The target is a bacterial DUF370 domain-containing protein: MFLHLGADMVVPLRDVISITDLKSAQSGINSEFLKKMRDEKRIFDISENDPKSFIITTNKVYLSAISSLTLKKRAGHFQIYENI

The starting binder is a nanobody, numbered sequentially along its chain: DVQLVESGGGLVQAGGSLRLSCAASGFTVSDYDNYWGRQAPGKGREWVSGIPWDDDGTAYASSVKGRFTISRDNAKNTLYLQMNNLKPEDTALYYCARDKENGGSFGGDEGAHWGQGTQVTVSS

Co-folded model of the target and the binder:
Amino acid sequence: MFLHLGADMVVPLRDVISITDLKSAQSGINSEFLKKMRDEKRIFDISENDPKSFIITTNKVYLSAISSLTLKKRAGHFQIYENI
Amino acid sequence: DVQLVESGGGLVQAGGSLRLSCAASGFTVSDYDNYWGRQAPGKGREWVSGIPWDDDGTAYASSVKGRFTISRDNAKNTLYLQMNNLKPEDTALYYCARDKENGGSFGGDEGAHWGQGTQVTVSS
């Protein structure tokens, strides 16, 4: 089972840890986490210059142009989180 | 000191192929995520493709999916874009870039660079 993140990128669904709306994450604790991941070169930006969400996996963090709501619906049989 | 020099553009017939090169100096390409973008006349910049520093997965805009392939040659410190089945709408100035900062595009870092570009013109 794979989750499509946009930009022709798929990841194994079992590797997905969380899916978070980027606008809600631009301040506070999520902002500090993303800065740390950036410093560790663990973020791959596939958002086509329009980031809406970030997806934490076991391997790396992705920035996607697809909303967190849409991605969670795509993962629908695997209810990972309603909100973050 | 950081430079990205694109080459390999030109005039090509629709359905043809072209390989763009991006020679990097002042940094090691395998230390960064690298990207190709393009700008058609009278349009804004369009993200085309990306390759992560560890080569684990490549990403493509839907407009080029299945036709373009990004790659990197670490020995030559050079990024490539293989473009197949070219269409007139692929006509644009193509640029390469490295990541804006260590692994991200949000937060406004000065680490990202766009090169001067190489013109690709696809005739019908």

Every structure and outcome here comes from computed predictions of the interface, and no affinity has been measured.

## Round 1: Positions 56 and 106

The starting nanobody, our first reference, has no reliable pose from which to read contacts. Is its interaction with the target likely to be reinforced by changing aspartate 56 to asparagine in CDR2 and phenylalanine 106 to tyrosine in CDR3?

No, it is predicted to be undermined, and the reference stays. Removing a charge and adding a hydroxyl leave the pose uncertain, so contacts cannot explain the decline.

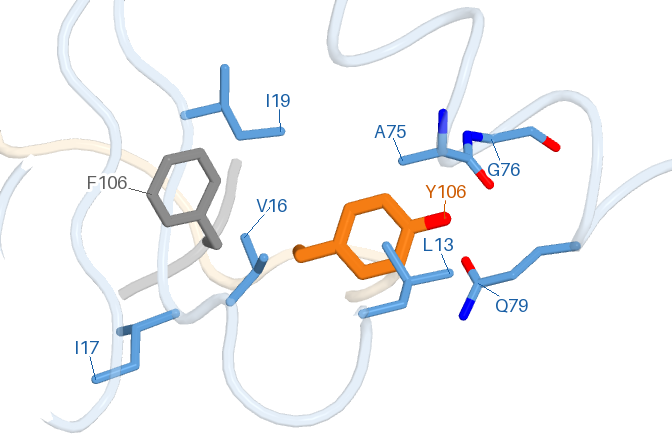
Phenylalanine 106 to tyrosine, overlaid with the old side chain in gray, the new in orange, and target residues including Leu13, Val16 and Ile17 in blue. The close-ups each come from a single predicted structure, whose polar contacts are dashed; the description keeps to bonds found in a majority of the models.

## Round 2: Positions 101 and 105

Two CDR3 residues, also without dependable contacts, are replaced: glutamate 101 to glutamine and serine 105 to histidine. Would dropping this pair mean missing a better binder?

No, predicted binding declines, so it can go. With an acid neutralized and a ring added, the nanobody still has no clear placement, and the cause remains open.

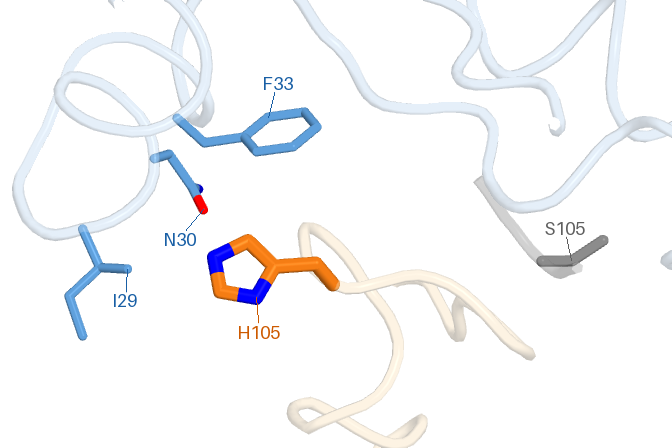
Serine 105 to histidine, overlaid near target Ile29, Asn30 and Phe33.

## Round 3: Positions 58 and 109

Still without a pose to consult, what happens to binding if we change threonine 58 to leucine in CDR2 and aspartate 109 to asparagine in CDR3?

Predicted binding increases, and this becomes the reference. A credible pose emerges, with Leu58 grazing target Asp8 and Met9, and Asn109 grazing target Asn49. Shedding a negative charge may suit a target stretch that includes Asp45 and Glu48, but neither replacement is tested alone.

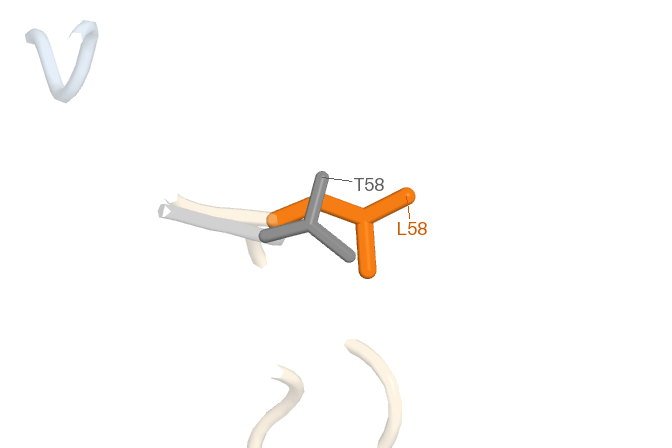
Threonine 58 to leucine, with no target residue near enough to draw.

## Round 4: Positions 106 and 109

In CDR3, Phe106 rests against target Gln26 and Leu34, while Asn109 just reaches target Asn49. Are phenylalanine 106 to tyrosine and asparagine 109 to aspartate likely to reinforce the interaction?

No, the modelled interaction weakens and the pose becomes uncertain, so neither is kept. The restored charge may be unwelcome near the target's acidic residues, although the added hydroxyl could also contribute.

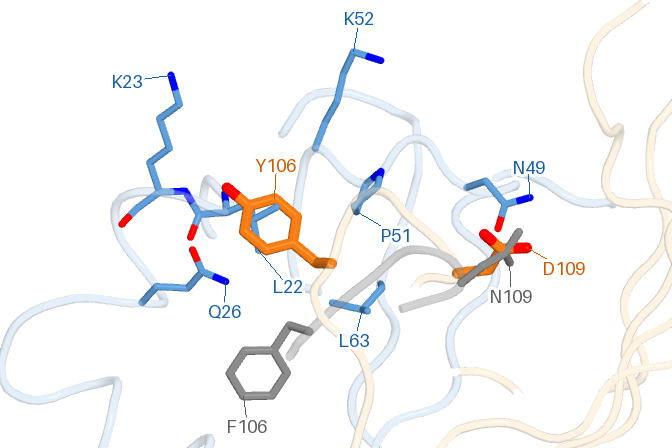
Phenylalanine 106 to tyrosine and asparagine 109 to aspartate, laid onto the earlier pose near target Leu22, Gln26, Asn49 and Pro51.

## Round 5: Positions 35 and 59

Tyr35 in CDR1 lies against target Phe44 and hydrogen bonds to the backbone of target Asp45. Ala59 in CDR2 nestles against target Phe44 and Ile46. Would passing over tyrosine 35 to asparagine with alanine 59 to methionine cost us a better binder?

No, predicted binding falls sharply, and the pair is discarded. No reliable pose remains. Asparagine is probably too short to do the tyrosine's two jobs, and methionine may crowd a space that fits a methyl group.

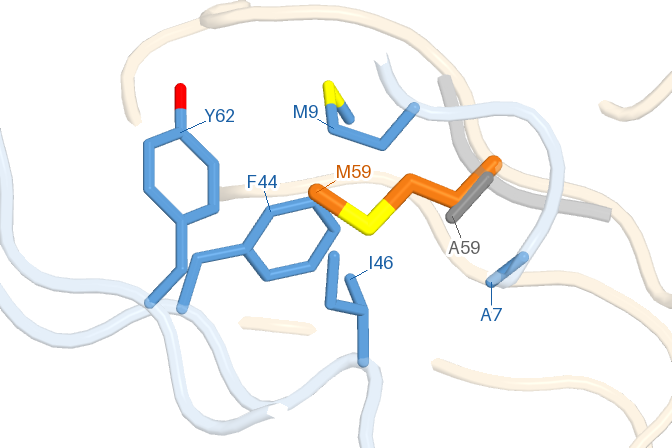
Alanine 59 to methionine, laid onto the earlier pose near target Ala7, Met9, Phe44 and Ile46.

## Round 6: Positions 35 and 57

The binder's Tyr35 engages target Phe44 and Asp45, and Gly57 in CDR2 skims target Met9 and Phe44. What happens with tyrosine 35 to arginine and glycine 57 to serine?

Computed binding decreases greatly, leaving the reference in place. The variant cannot be positioned with confidence. Arginine offers length and hydrogen bond donors, but its flexible, charged chain may be a poor substitute for an aromatic ring. Serine could also intrude where glycine leaves room.

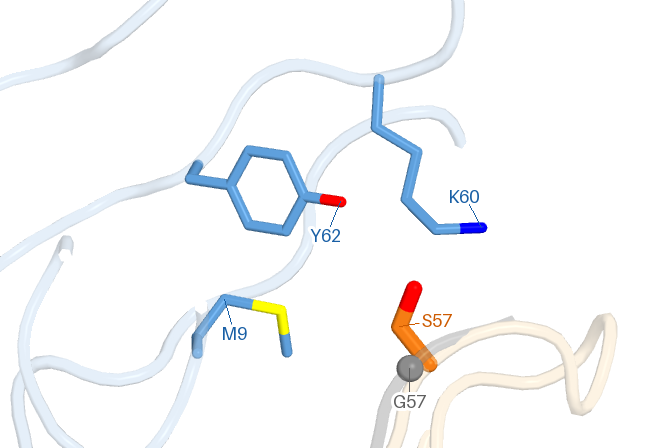
Glycine 57 to serine, with target Met9, Lys60 and Tyr62.

## Round 7: Positions 31 and 102

Asp31 in CDR1 hydrogen bonds through its backbone to target Lys41, and Asn102 in CDR3 brushes target Arg38 and Asp39. Should we expect a stronger interaction from aspartate 31 to asparagine and asparagine 102 to arginine?

No, it is predicted to be much weaker, with no trustworthy pose, and the pair is set aside. Both replacements make the binder more positive near target Arg38 and Lys41, so less favorable electrostatics is a plausible cause.

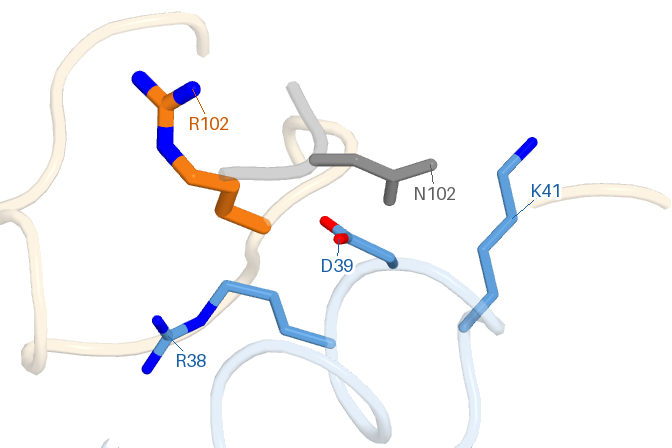
Asparagine 102 to arginine, with target Arg38, Asp39 and Lys41.

## Round 8: Positions 59 and 104

The binder's Ala59 sits against target Phe44 and Ile46, while Gly104 in CDR3 lightly meets target Arg38. If we drop alanine 59 to valine with glycine 104 to isoleucine, do we miss a better binder?

No, predicted binding declines steeply, and we can drop them. The pose is again unresolved. Valine, like methionine earlier, may be too large for position 59, though a branched residue in place of glycine could equally distort CDR3.

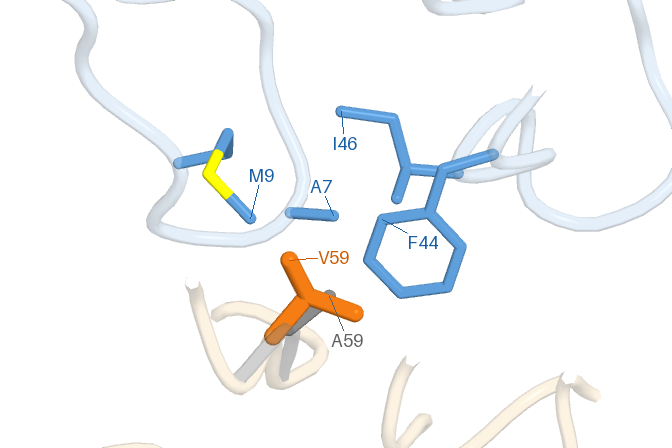
Alanine 59 to valine, laid onto the earlier pose near target Ala7, Met9, Phe44 and Ile46.

## Round 9: Positions 33 and 106

Asp33 in CDR1 makes only glancing contact with target Ile43 and Phe44, and the binder's Phe106 leans on target Gln26 and Leu34. What happens to binding with aspartate 33 to asparagine and phenylalanine 106 to tyrosine?

Predicted binding increases greatly, giving a new reference. Asn33 hydrogen bonds to the backbone of target Ile43 and presses against Phe44, while Tyr106 now lies against target Arg38, Ile43 and Leu63. The binder's Trp53 settles onto target Arg42 and Lys60, and both it and Asp31 lose their hydrogen bonds to target Lys41.

Unlike aspartate, asparagine can donate a side-chain hydrogen bond to a backbone carbonyl, which may explain the fit. Tyr106 also appears in two losing variants, both carrying Asp33 and Asp109, so any benefit it brings seems to depend on context.

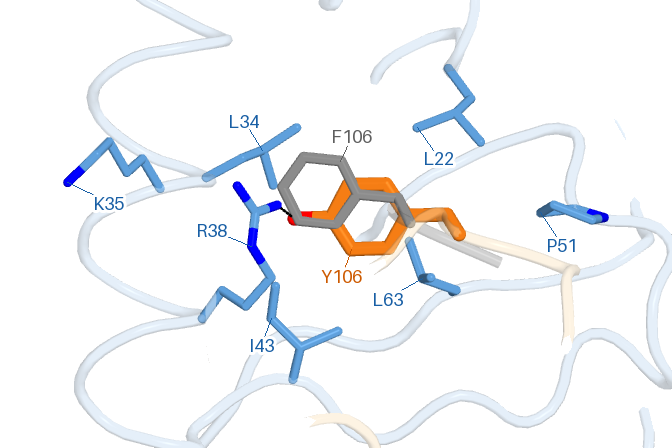
Phenylalanine 106 to tyrosine, with target residues including Leu34, Arg38, Ile43 and Leu63.

## Round 10: Positions 99 and 107

In CDR3, Asp99 just reaches target Ile43, and Gly107 skims target Asp45 and Pro51. Is the interaction likely to be reinforced by aspartate 99 to glutamate and glycine 107 to tyrosine?

No, it is predicted to be badly undermined, and the reference holds. Glu99 still only brushes target Ile43, and Tyr107 only brushes target Asp45. The extra bulk gains no firm contact, but that does little to explain so large a loss.

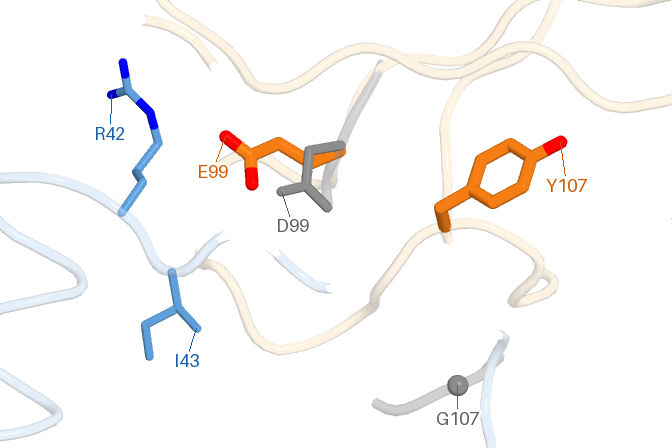
Glycine 107 to tyrosine and aspartate 99 to glutamate, overlaid near target Arg42 and Ile43.

## Round 11: Positions 52 and 101

Pro52 in CDR2 rests on target Phe44, whereas Glu101 in CDR3 has no consistent partner. Would leaving out proline 52 to methionine with glutamate 101 to aspartate mean overlooking a better binder?

No, modelled binding drops heavily and the placement becomes unreliable, so both are left out. Proline's compact ring may shape CDR2 while fitting the target's phenyl ring, a role that flexible methionine would struggle to fill. The shorter acid's effect cannot be separated from this.

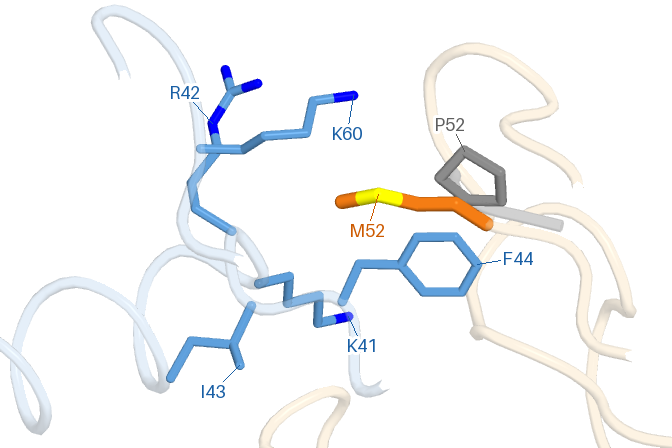
Proline 52 to methionine, with target residues including Arg42, Phe44 and Lys60.

## Round 12: Positions 35 and 53

The binder's Tyr35 contacts target Phe44 and the Asp45 backbone, and Trp53 in CDR2 lies along target Arg42 and Lys60. What follows from tyrosine 35 to valine and tryptophan 53 to aspartate?

Predicted binding decreases sharply, no convincing pose survives, and the reference is unchanged. Aspartate might seem a natural partner for two basic residues, but it lacks a broad ring to cover their long side chains. Valine, meanwhile, cannot supply the tyrosine's hydrogen bond. Either loss could be responsible.

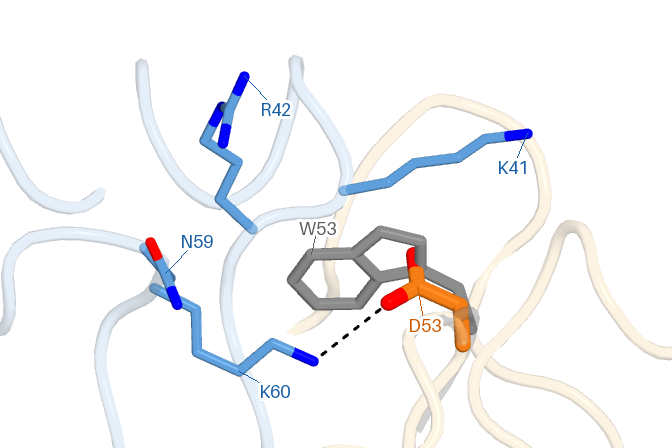
Tryptophan 53 to aspartate, with target Lys41, Arg42, Asn59 and Lys60.

## Round 13: Positions 57 and 106

The binder's Gly57 grazes target Met9 and Phe44, and its Tyr106 fits against target Arg38, Ile43 and Leu63. Are glycine 57 to valine and tyrosine 106 to tryptophan likely to strengthen the interaction?

No, the computed interaction is far weaker, and neither is carried forward. Without a dependable pose, we can only infer that valine strains the CDR2 turn or that tryptophan outgrows the space available to tyrosine.

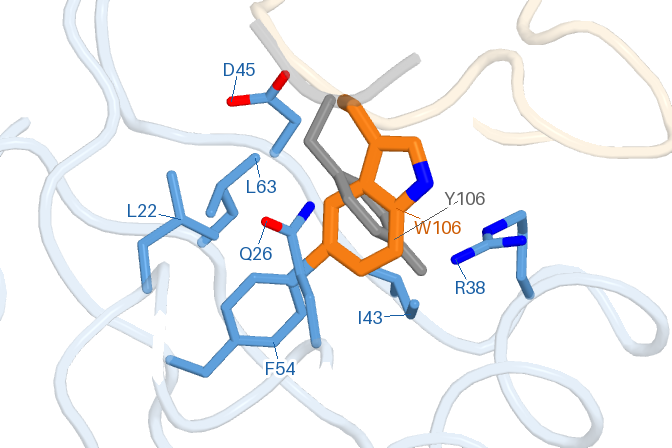
Tyrosine 106 to tryptophan, with target residues including Arg38, Ile43, Phe54 and Leu63.

## Round 14: Positions 35 and 56

Asp56 in CDR2 hydrogen bonds through its backbone to target Lys60, while the binder's Tyr35 meets target Phe44 and Asp45. Would discarding tyrosine 35 to methionine with aspartate 56 to glutamine lose us a better binder?

No, predicted binding is far poorer, so the pair goes. Its pose is uncertain. Methionine keeps hydrophobic bulk but has neither ring nor hydroxyl, and glutamine removes a charge that may attract target Lys60.

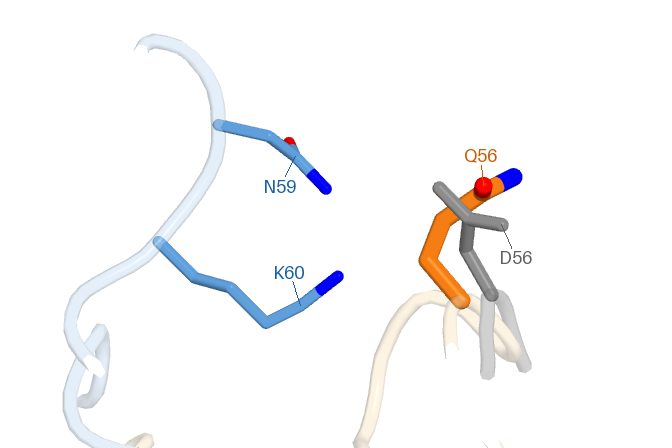
Aspartate 56 to glutamine, laid onto the earlier pose near target Asn59 and Lys60.

## Round 15: Positions 52 and 57

Within CDR2, Pro52 sits on target Phe44, and Gly57 lightly touches both that residue and target Met9. How does binding respond to proline 52 to histidine and glycine 57 to isoleucine?

It is predicted to decrease greatly, and the reference stays. The variant has no clear placement. Proline and glycine have unusual backbone preferences, so this result, like the earlier ones at these positions, suggests that the loop's shape matters.

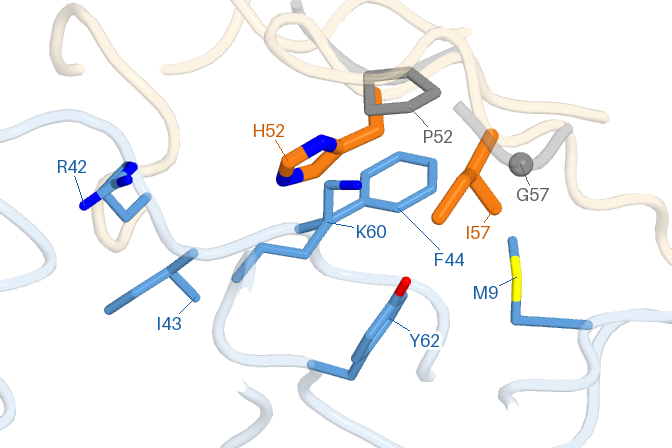
Proline 52 to histidine and glycine 57 to isoleucine, laid onto the earlier pose near target Met9, Phe44, Lys60 and Tyr62.

## Round 16: Positions 58 and 103

Leu58 in CDR2 brushes target Ala7, Asp8 and Met9, and Gly103 in CDR3 makes no lasting contact. Is the interaction likely to be reinforced by leucine 58 to threonine and glycine 103 to serine?

Yes, it is predicted to be reinforced, and this becomes the reference. Thr58 grazes target Met9, Ser103 just reaches target Arg38, and Tyr106 gains packing against target Phe54. Serine may steady CDR3, though the two replacements are not tested separately. The return of the original threonine shows that leucine is dispensable here.

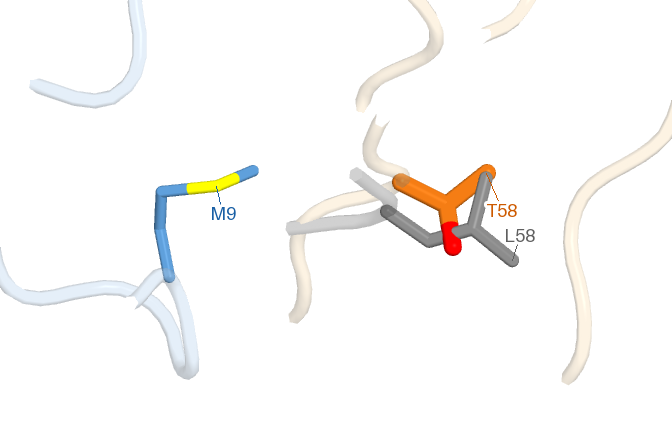
Leucine 58 to threonine, with target Met9.

## Round 17: Positions 99 and 107

The binder's Asp99 now skims target Lys41 and Ile43, and its Gly107 skims target Pro51. In this setting, would dropping aspartate 99 to glutamate with glycine 107 to tyrosine mean missing a better binder?

No, predicted binding declines, and the pair is dropped. Glu99 does lie against target Lys41, while Tyr107 rests on target Pro51 and hydrogen bonds through its backbone to target Asp45. The binder's Tyr60 also meets target Asp8. However, Tyr106 loses its packing against target Phe54, so the new contacts may come at the expense of a better CDR3 arrangement.

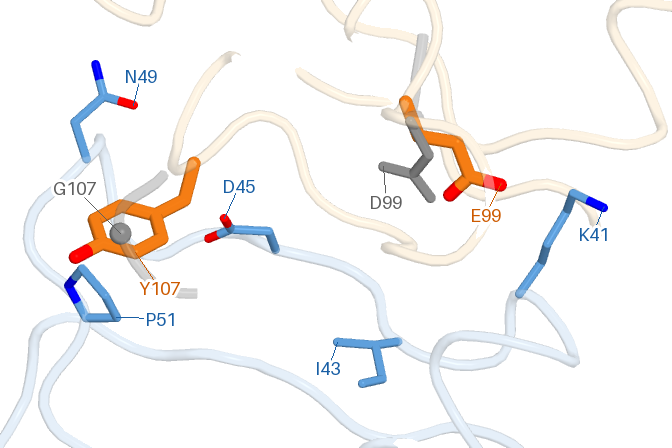
Glycine 107 to tyrosine and aspartate 99 to glutamate, overlaid near target Lys41, Ile43, Asp45 and Pro51.

## Round 18: Positions 53 and 109

The binder's Trp53 covers target Arg42 and Lys60, and its Asn109 lightly meets target Asp45 and Asn49. What happens with tryptophan 53 to tyrosine and asparagine 109 to histidine?

Predicted binding decreases steeply, and neither is kept. His109 hydrogen bonds to target Asn49, but Tyr53 only grazes target Lys41, Arg42 and Asn59, and Tyr106 loses its packing against target Phe54. The smaller ring at position 53 probably cannot match tryptophan's coverage, although histidine may also disturb CDR3.

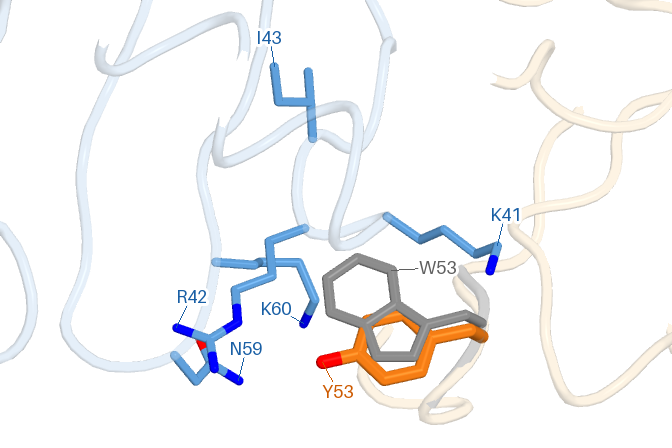
Tryptophan 53 to tyrosine, with target residues including Lys41, Arg42, Asn59 and Lys60.

## What the predictions favor

The best design overall comes from round 16: DVQLVESGGGLVQAGGSLRLSCAASGFTVSDYNNYWGRQAPGKGREWVSGIPWDDDGTAYASSVKGRFTISRDNAKNTLYLQMNNLKPEDTALYYCARDKENSGSYGGNEGAHWGQGTQVTVSS

It carries aspartate 33 to asparagine, glycine 103 to serine, phenylalanine 106 to tyrosine and aspartate 109 to asparagine. Its predicted binding is far better than that of the starting nanobody, and its interface is modelled with moderate confidence.

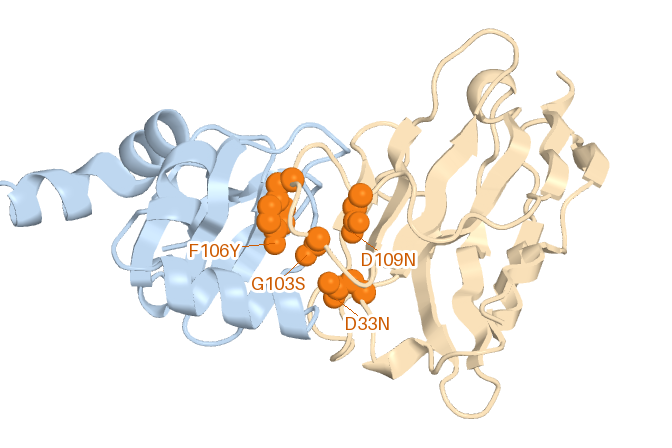
The whole final complex, with the target in pale blue, the binder in pale orange and side chains that differ from the start as orange spheres.

The predictions favor a binder that surrounds target Phe44 and hydrogen bonds to the backbone on either side. Here that means a neutral amide at binder position 33, tyrosine at 35, proline at 52 and a small alanine at 59. They also favor a broad tryptophan at 53 against target Arg42 and Lys60 and, alongside Asn33, a tyrosine at 106 against target Arg38 and Phe54.

Complementary charges surround this core in the model. The binder's Asp54 and Asp56 form salt bridges with target Lys60, its Glu101 with target Lys41, and its framework Lys65 with target Asp8. Framework Trp47 and Tyr60 add packing and a backbone hydrogen bond, respectively, at target Ala7.

Because replacements come in pairs, lessons about single positions remain inferences. With that caution, the predictions favor keeping Tyr35, Pro52 and Trp53, and avoiding extra bulk at binder positions 57, 59, 104 and 107, an acid at 109, and added positive charge near target Arg38 and Lys41.